Interviewer: The target is holo-[acyl-carrier-protein] synthase from Ramlibacter: MHSENLINALSNGLALAGAKVVGLGIDIVHIPRIEESIRRVGVRFEQRMFTPAEAAYARGVPGQQAERLAARFAAKEAAIKALSLSEVGVDWRDIEVVRHDDGACSLALHGKALEAARARGVARALVCLSHDGDYAAAVVAVVSDTAEQEGS

The starting binder is this nanobody, numbered sequentially: EVQLQASGGGFVQPGGSLRLSCAASGYTYDIKAMGWFRQAPGKEREFVSAINIRGGGSTYYADSVKGRFTISRDNSKNTVYLQMNSLRAEDTATYYCAPSLSQDGRIDIDLVEYWGQGTQVTVSS

The predicted pose of the binder on its target:
């Protein structure tokens, strides 16, 4: 069931004419682990890991903060894998999940994450979030233009 | 909950070697990486090394230890090791291990949820 949902989400993002997938990442997060981080680290956890907009969304429904933060954390981890950012030293908040009015999510890159994406020829980053039970998951695909990076 | 036990410290002369162990127990399934930190008396705790324990085993090192220290893992024992070679007086510290939510060695010291007991390493000239 999860793989079919992820395939559908990727298909919607990859239906773009002229796009080539150049990176893909997945991450799965145990929501109770995020609850523990919130409890033990306190407000610093939110401030160091999430943008003000991400934190505000997570607090928007009582009792759902941990699952919403877990999904955003999974998206950041998935993006790090998709863009090969582990040694670049990016700020967690340079990878931002943006939720739109229709409930769809997109991924905004800033700072060093954006610079690294541009260096790889990435035109956009696509994200799909889900949760079930005690786990949240995210898939990130990064795409370039189909103009093959041959002699540019 | 998870518990981390660091061991293997001791007294050694400059240029010598030690091997530290960090054994994890309890609910270890959601630990994605483990790292080593150290703290000399009167100084702030600082990052030393980390290893991804749920993926391909990517390793990370502070610049001050690159080429001298090697981190490794034995997932069947829920244990990571730090092989410390070419030890110097400035490596003298209590060494702690800590878990991480991140697979990529991004262990922010201010975000560590659990600290194990430390193990003392003393390098005397």
């Amino acid at each position: 069931m999860h793989s079919e949902n992820l395939i559908n989400a990727l298909s919607n993002g990859l239906a773009l004419a002229g796009a080539k997938v150049v990176g893909l990442g997945i991450d799965i997060v145990h929501i109770p682990r995020i609850e523990e981080s919130i409890r033990r680290v306190g407000v610093r956890f939110e401030q160091r890991m999430f943008t003000p907009a991400e934190a505000a969304y997570a607090r928007g429904v009582p009792g759902q903060q941990a699952e919403r933060l877990a999904a955003r954390f999974a998206a950041k981890e998935a993006a790090i894998k998709a863009l090969s950012l582990s040694e670049v030293g990016v700020d967690w908040r340079d990878i931002e999940v943006v939720r739109h009015d229709d409930g769809a999510c997109s991924l905004a890159l800033h700072g060093k994450a954006l610079e690294a994406a541009r260096a790889r020829g990435v035109a956009r980053a696509l994200v799909c979030l889900s949760h079930d039970g005690d786990y949240a998951a995210a898939v990130v695909a990064v795409v370039s233009d189909t103009a093959e990076q041959e002699g540019s | 909950e998870v518990q981390l036990q660091a061991s293997g410290g001791g007294f050694v002369q400059p240029g010598g070697s030690l091997r530290l162990s960090c054994a994890a127990s309890g609910y270890t399934y959601d630990i994605k990486a483990m790292g080593w930190f150290r703290q000399a008396p009167g100084k702030e705790r600082e990052f030393v090394s980390a290893i991804n324990i749920r993926g391909g085993g990517s390793t990370y090192y502070a610049d001050s230890v690159k080429g001298r220290f090697t981190i490794s893992r034995d997932n069947s024992k829920n244990t990571v090791y730090l092989q410390m070679n070419s030890l110097r007086a400035e490596d003298t510290a209590t060494y702690y291990c800590a878990p991480s939510l991140s697979q990529d060695g991004r262990i922010d010291i201010d975000l560590v949820e659990y600290w194990g007991q430390g193990t003392q390493v003393t390098v005397s000239s």

Designer: All structures and binding effects here are computed by a model, not measured.

Interviewer: The first mutant is Y27F/R106S. In the binder, Y27 of CDR1 rests against target H30, while R106 of CDR3 touches target W92 and hydrogen-bonds to the V90 backbone. How does it compare with the starting parent?

Designer: Its predicted affinity is a close match, so the parent stays. Neither new residue keeps a steady contact, which suggests the old contacts add little, though binder L101 now reaches target F45 and may compensate.

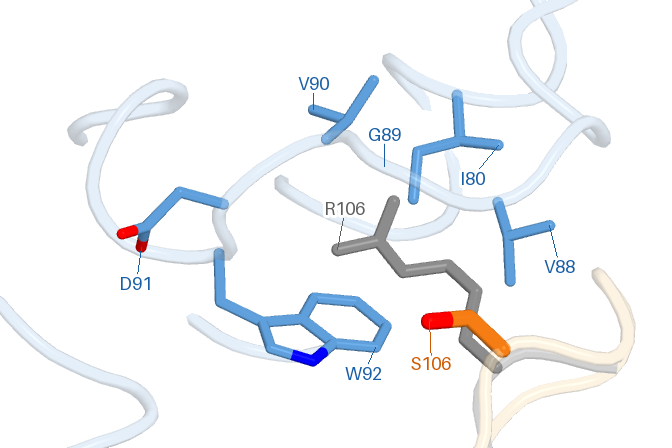
R106S near target V90 and W92, with the old side chain gray, the new one orange and target residues blue. The close-ups each come from a single predicted structure, whose polar contacts are dashed; some don't hold up in repeat predictions, and the text doesn't count them.

Interviewer: In CDR3, Q103 hydrogen-bonds to target K81 and, through its backbone, to target E77. Is Q103R a better binder?

Designer: No, it is predicted to be poorer and is dropped. The model cannot place it reliably, so contacts offer no explanation. A long, positive side chain may sit badly beside target K81.

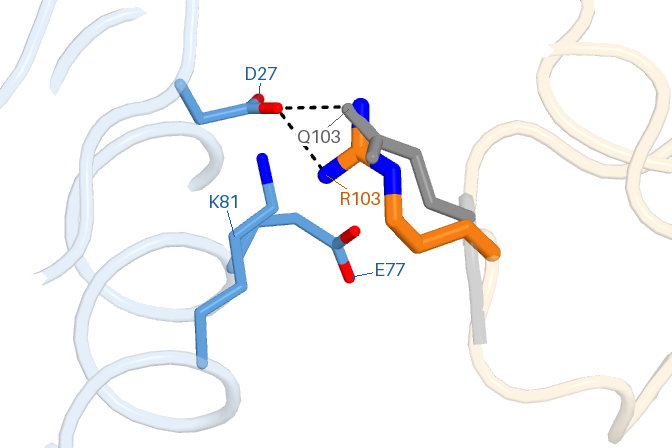
Q103R with target D27, E77 and K81.

Interviewer: G105, also in CDR3, has no stable contact with the target. Would G105L bind any differently?

Designer: Yes, far more strongly in the prediction, and it becomes the parent. L105 lies against target S86, and their backbones share a hydrogen bond. Leucine probably adds contact surface while restraining a loop that glycine leaves flexible. Other contacts rearrange too, with binder D110 gaining a salt bridge to target R44.

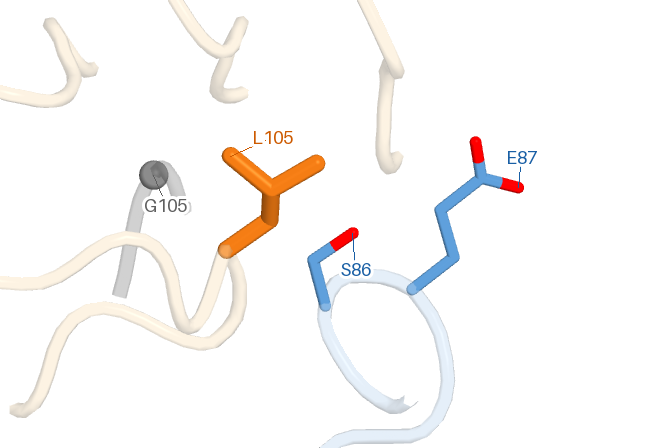
G105L beside target S86 and E87.

Interviewer: Binder Q103 now hydrogen-bonds to both the side chain and backbone of target E77, and nestles against I80 and K81. How does Q103S compare?

Designer: It falls short of the parent in predicted affinity. Serine still bonds to target E77 but loses that residue's backbone, along with I80 and K81. It seems too short to fill the site.

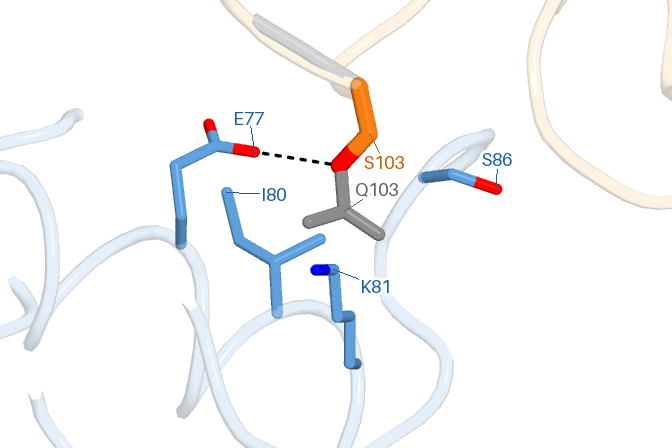
Q103S among target E77, I80 and K81.

Interviewer: In CDR3, L101 touches target R33, S102 meets target E77 and W92, and L105 holds target S86. Is L101P/S102G/L105I a better binder?

Designer: No, it is predicted to be far poorer, and no reliable bound arrangement emerges. Proline restricts the backbone, glycine loosens it and isoleucine branches close to it, so the loop may change shape. No single replacement can be blamed.

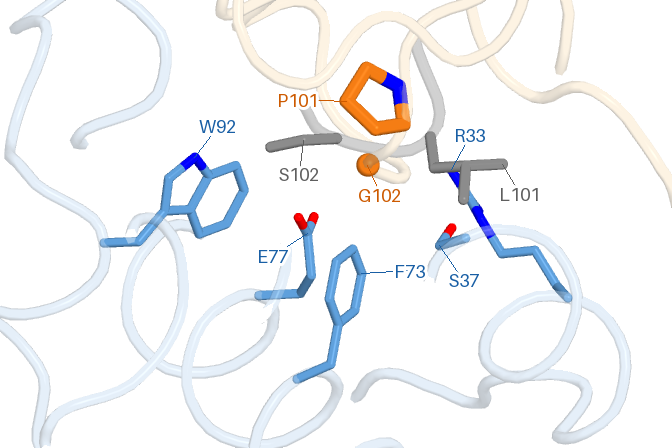
L101P and S102G near target R33, E77 and W92.

Interviewer: S58 in CDR2 touches target E87 and hydrogen-bonds to it. Would S58I change binding?

Designer: No, essentially no change is predicted, and serine stays. Isoleucine keeps the contact without the hydrogen bond, while the backbone of binder Q103 gains a bond to target S86. The serine hydroxyl appears dispensable.

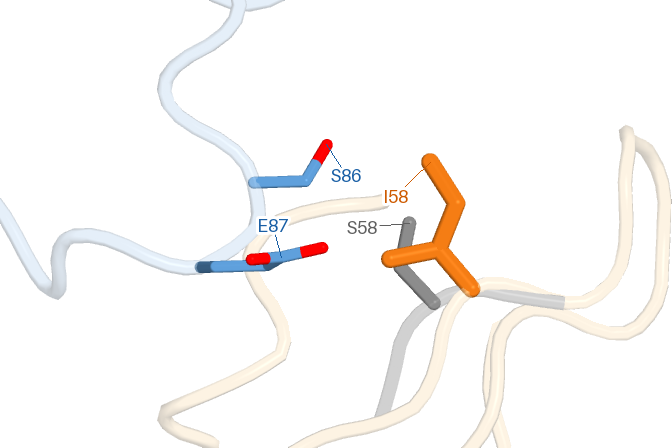
S58I beside target S86 and E87.

Interviewer: K32 in CDR1 forms salt bridges with target D27 and E77. How does K32Y measure up to the parent?

Designer: It falls short in the model. Tyrosine hydrogen-bonds to target D27, but the salt bridges go, as does the one between binder D110 and target R44. This acidic patch probably prefers a positive partner.

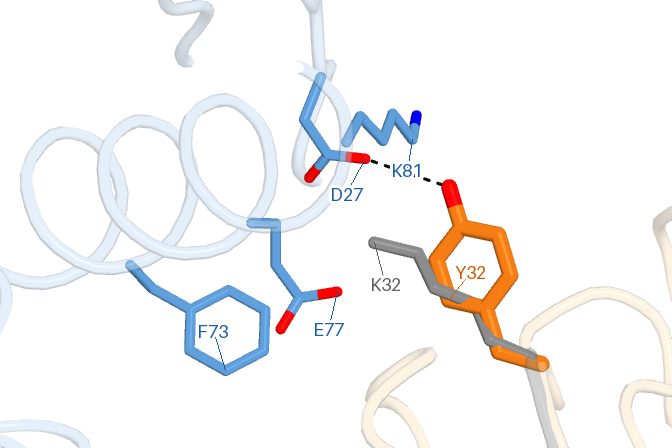
K32Y with target D27 and E77.

Interviewer: Back in CDR3, L101 leans on target R33. Is L101F a better binder?

Designer: Yes, it is predicted to be better and is carried forward. F101 still meets target R33, and binder Y114 gains packing against target R40. An aromatic face may suit arginine's flat, charged group, although the contacts alone do not establish that.

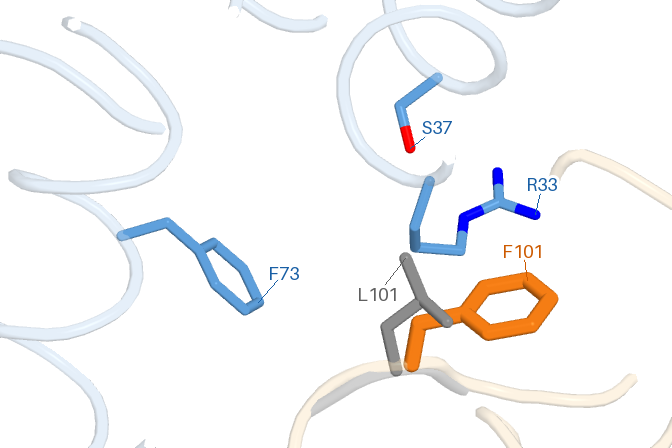
L101F near target R33, S37 and F73.

Interviewer: Y114, at the end of CDR3, hydrogen-bonds to target E36 and R40 and rests on the latter. Would Y114D bind differently?

Designer: No, expected binding is about the same, so tyrosine remains. Aspartate forms a salt bridge with target R40, which may simply make up for the lost interactions.

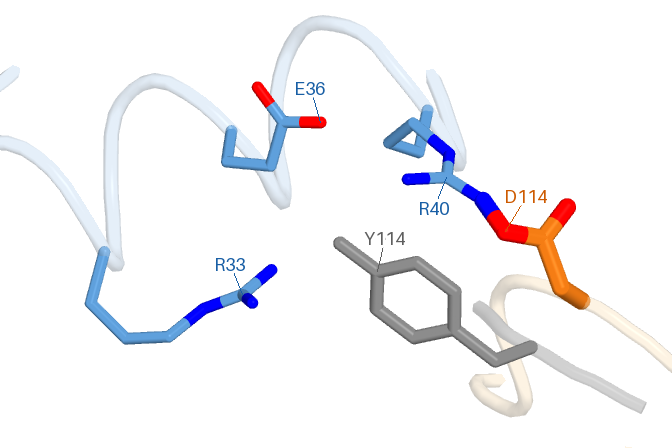
Y114D beside target E36 and R40.

Interviewer: Binder D104 touches target W92, and binder D110 forms salt bridges with target R44 and R48. How does the CDR3 mutant D104N/D110N compare?

Designer: It outperforms the parent in the prediction and takes its place. N104 keeps target W92, adds I80 and hydrogen-bonds to the V90 backbone. N110 gives up the salt bridges but touches target R48 and bonds to R44 through its own backbone. Binder T59 and Y60 also engage target E87. Removing the charge at 104, near target E77 in the starting design, may help, but the two replacements are not separated.

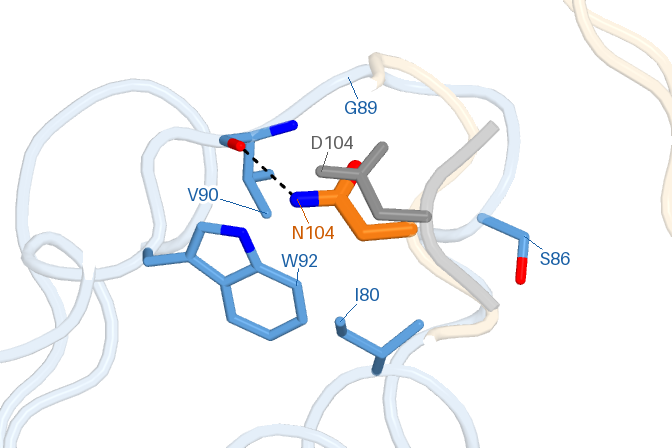
D104N among target I80, V90 and W92.

Interviewer: In CDR3, R106 bonds to the backbone of target G89, D108 pairs with target R48, and L111 sits against target F45, R48 and M49. Is R106W/D108L/L111M a better binder?

Designer: No, it is modelled as far poorer. W106 spreads over target G89, V90 and D91, and M111 adds target V41, but L108 has no lasting contact. Binder T59, Q103 and L105 also lose contacts at target S86 and E87. The added hydrophobic packing apparently cannot repay the lost salt bridge and hydrogen bonds, though each replacement's share is unknown.

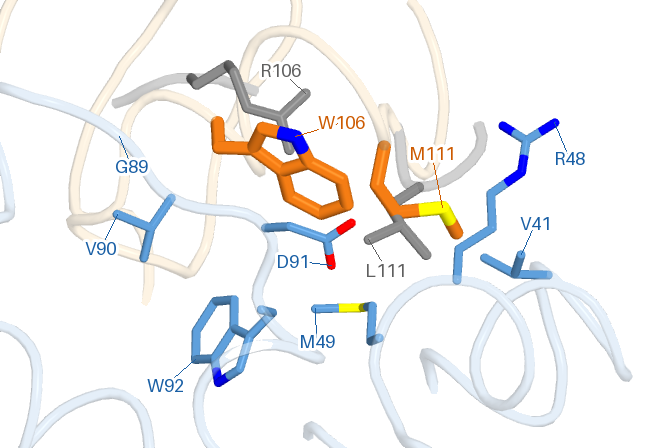
L111M and R106W with target V41, R48, M49, G89, V90 and D91.

Interviewer: Y29 in CDR1 only grazes target H30, while binder Y114 rests on target R40 and hydrogen-bonds to it. Would Y29M/Y114I alter binding?

Designer: No, it is predicted to bind much like the parent, which stays. M29 makes no steady contact, I114 still lies against target R40, and framework residue E1 gains a salt bridge to that arginine. Neither tyrosine looks essential.

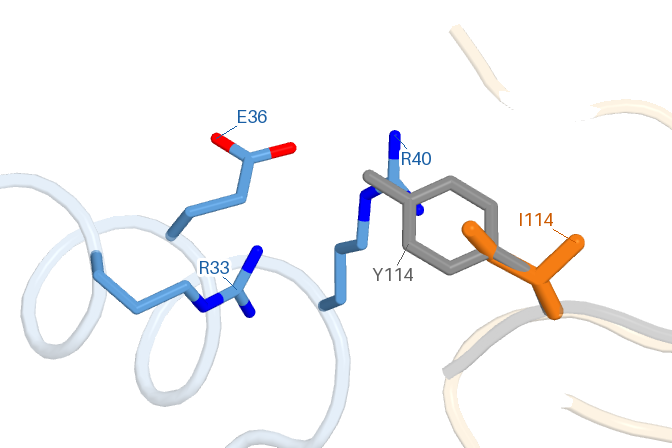
Y114I near target R33, E36 and R40.

Interviewer: E113 in CDR3 makes a salt bridge with target R33, hydrogen-bonds to S37 and touches R40 and V41. How does E113H compare?

Designer: Its computed affinity falls short of the parent's. Histidine retains target S37 and R40 but loses V41 and the salt bridge. Binder D30 now pairs with target R33, yet that seems a poor substitute for an acid at 113, facing this arginine-rich helix.

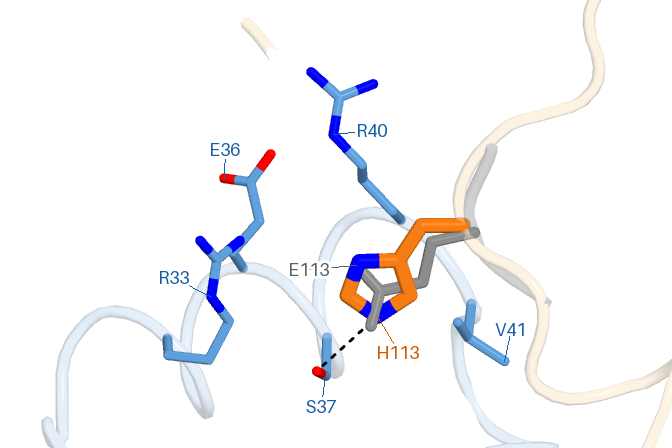
E113H with target R33, S37, R40 and V41.

Interviewer: Binder S102 sits against target F73 and W92 and hydrogen-bonds to E77. Is S102A a better binder?

Designer: No, they are on par in the model, and the parent is retained. Alanine keeps both aromatic contacts without the hydrogen bond, suggesting that a small residue can manage here without a hydroxyl.

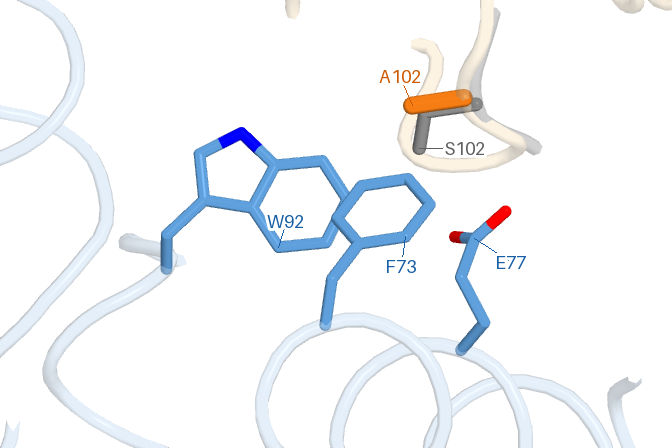
S102A among target F73, E77 and W92.

Interviewer: Binder N104 contacts target I80, W92 and the V90 backbone. Would N104E bind any differently?

Designer: Yes, it is expected to bind more weakly. Glutamate keeps target W92 but shifts to S86 and the G89 backbone, and binder T59 and Q103 lose their backbone bonds to target E87 and S86. Together with the earlier aspartate, this suggests that a neutral amide suits the site better than an acid, although length may matter too.

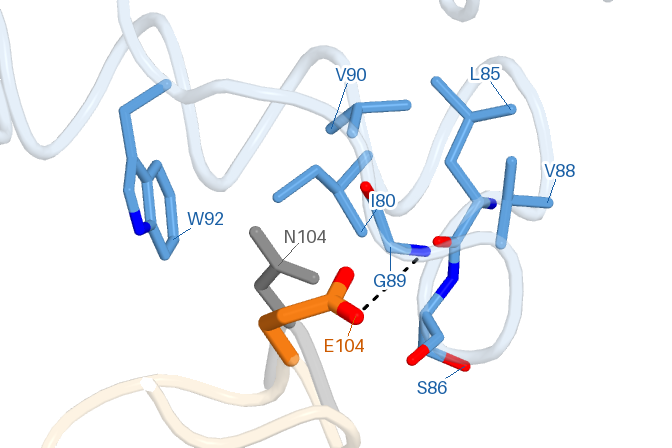
N104E near target I80, S86, G89, V90 and W92.

Interviewer: Binder Y114 still has its packing and hydrogen bond with target R40. How does Y114H compare?

Designer: It closely matches the parent in predicted affinity and is not adopted. Histidine only brushes target R40, which picks up a salt bridge from binder E1. Position 114 again looks tolerant.

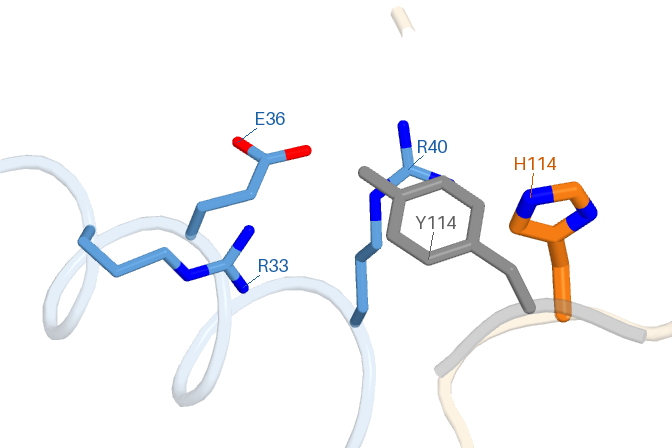
Y114H beside target E36 and R40.

Interviewer: T59 in CDR2 bonds through its backbone to target E87, and binder F101 lies on target R33. Is T59N/F101L a better binder?

Designer: No, the prediction puts them level, so the parent stands. Both contacts survive, although binder residues 102 to 104 lose some packing. The contacts do not explain why returning to leucine has no clear cost. Phenylalanine's earlier advantage may depend on its surroundings, or N59 may compensate.

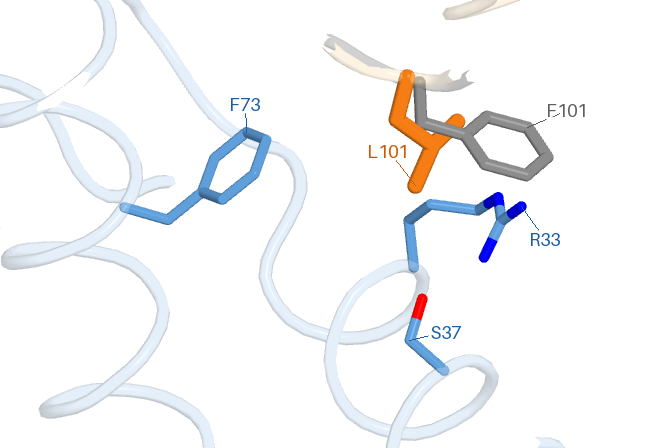
F101L with target R33, S37 and F73.

Interviewer: Binder S102 meets target F73, E77 and W92, binder N110 meets target R44 and R48, and binder Y114 meets target R40. Would S102G/N110E/Y114I bind differently?

Designer: Yes, more strongly according to the model, making it the new parent. E110 keeps the backbone bond and adds packing and a salt bridge with target R44. G102 only skims its neighbors, I114 rests on target R40, and binder S58 hydrogen-bonds to target E87. A long acidic side chain between arginines is a plausible reason, but no mutant isolates it.

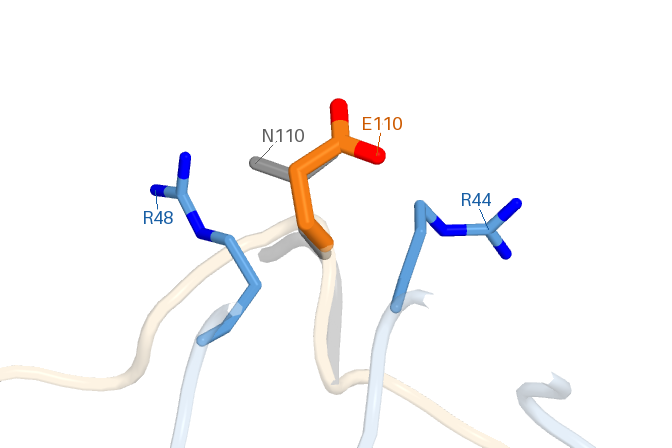
N110E with target R44 and R48.

Interviewer: Which design is best overall?

Designer: That last mutant, which is predicted to bind far better than the start. It carries L101F/S102G/D104N/G105L/D110E/Y114I, all in CDR3: EVQLQASGGGFVQPGGSLRLSCAASGYTYDIKAMGWFRQAPGKEREFVSAINIRGGGSTYYADSVKGRFTISRDNSKNTVYLQMNSLRAEDTATYYCAPSFGQNLRIDIELVEIWGQGTQVTVSS

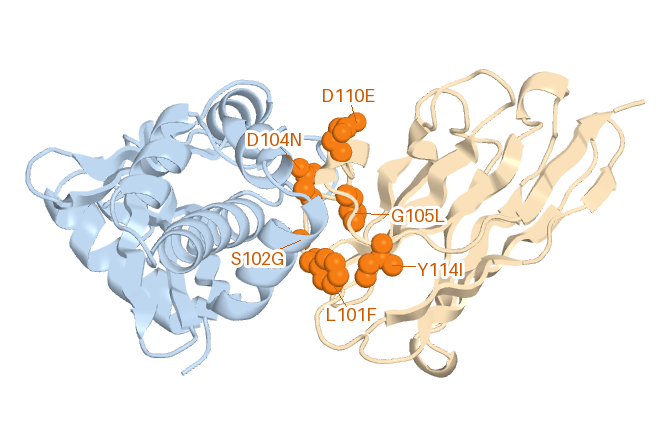
The whole final complex, with the target pale blue, the binder pale orange and side chains that differ from the start as orange spheres.

Interviewer: What does this target want from a binder?

Designer: The predictions favor a CDR3 that fits closely against the target's E77 to W92 stretch. Leucine at binder position 105, against target S86, gives the clearest single gain. Glutamine at 103 suits target E77 and K81 better than serine or arginine does, and neutral asparagine is preferred at 104, beside target V90 and W92.

They also favor complementary charges: binder K32 for target D27 and E77, binder E113 for target R33 and R40, and, less certainly, binder D108 and E110 for target R48 and R44. Binder L111 supplies hydrophobic contact with target F45, and phenylalanine at 101 can help against target R33. Position 102 can accept small residues, while 114 tolerates varied chemistry.

The predictions argue against an acid at binder position 104 and against losing the charges at 32 or 113. On the weaker evidence of combined replacements, they also discourage reshaping the loop with proline at 101 or trading its charged contacts for hydrophobic bulk.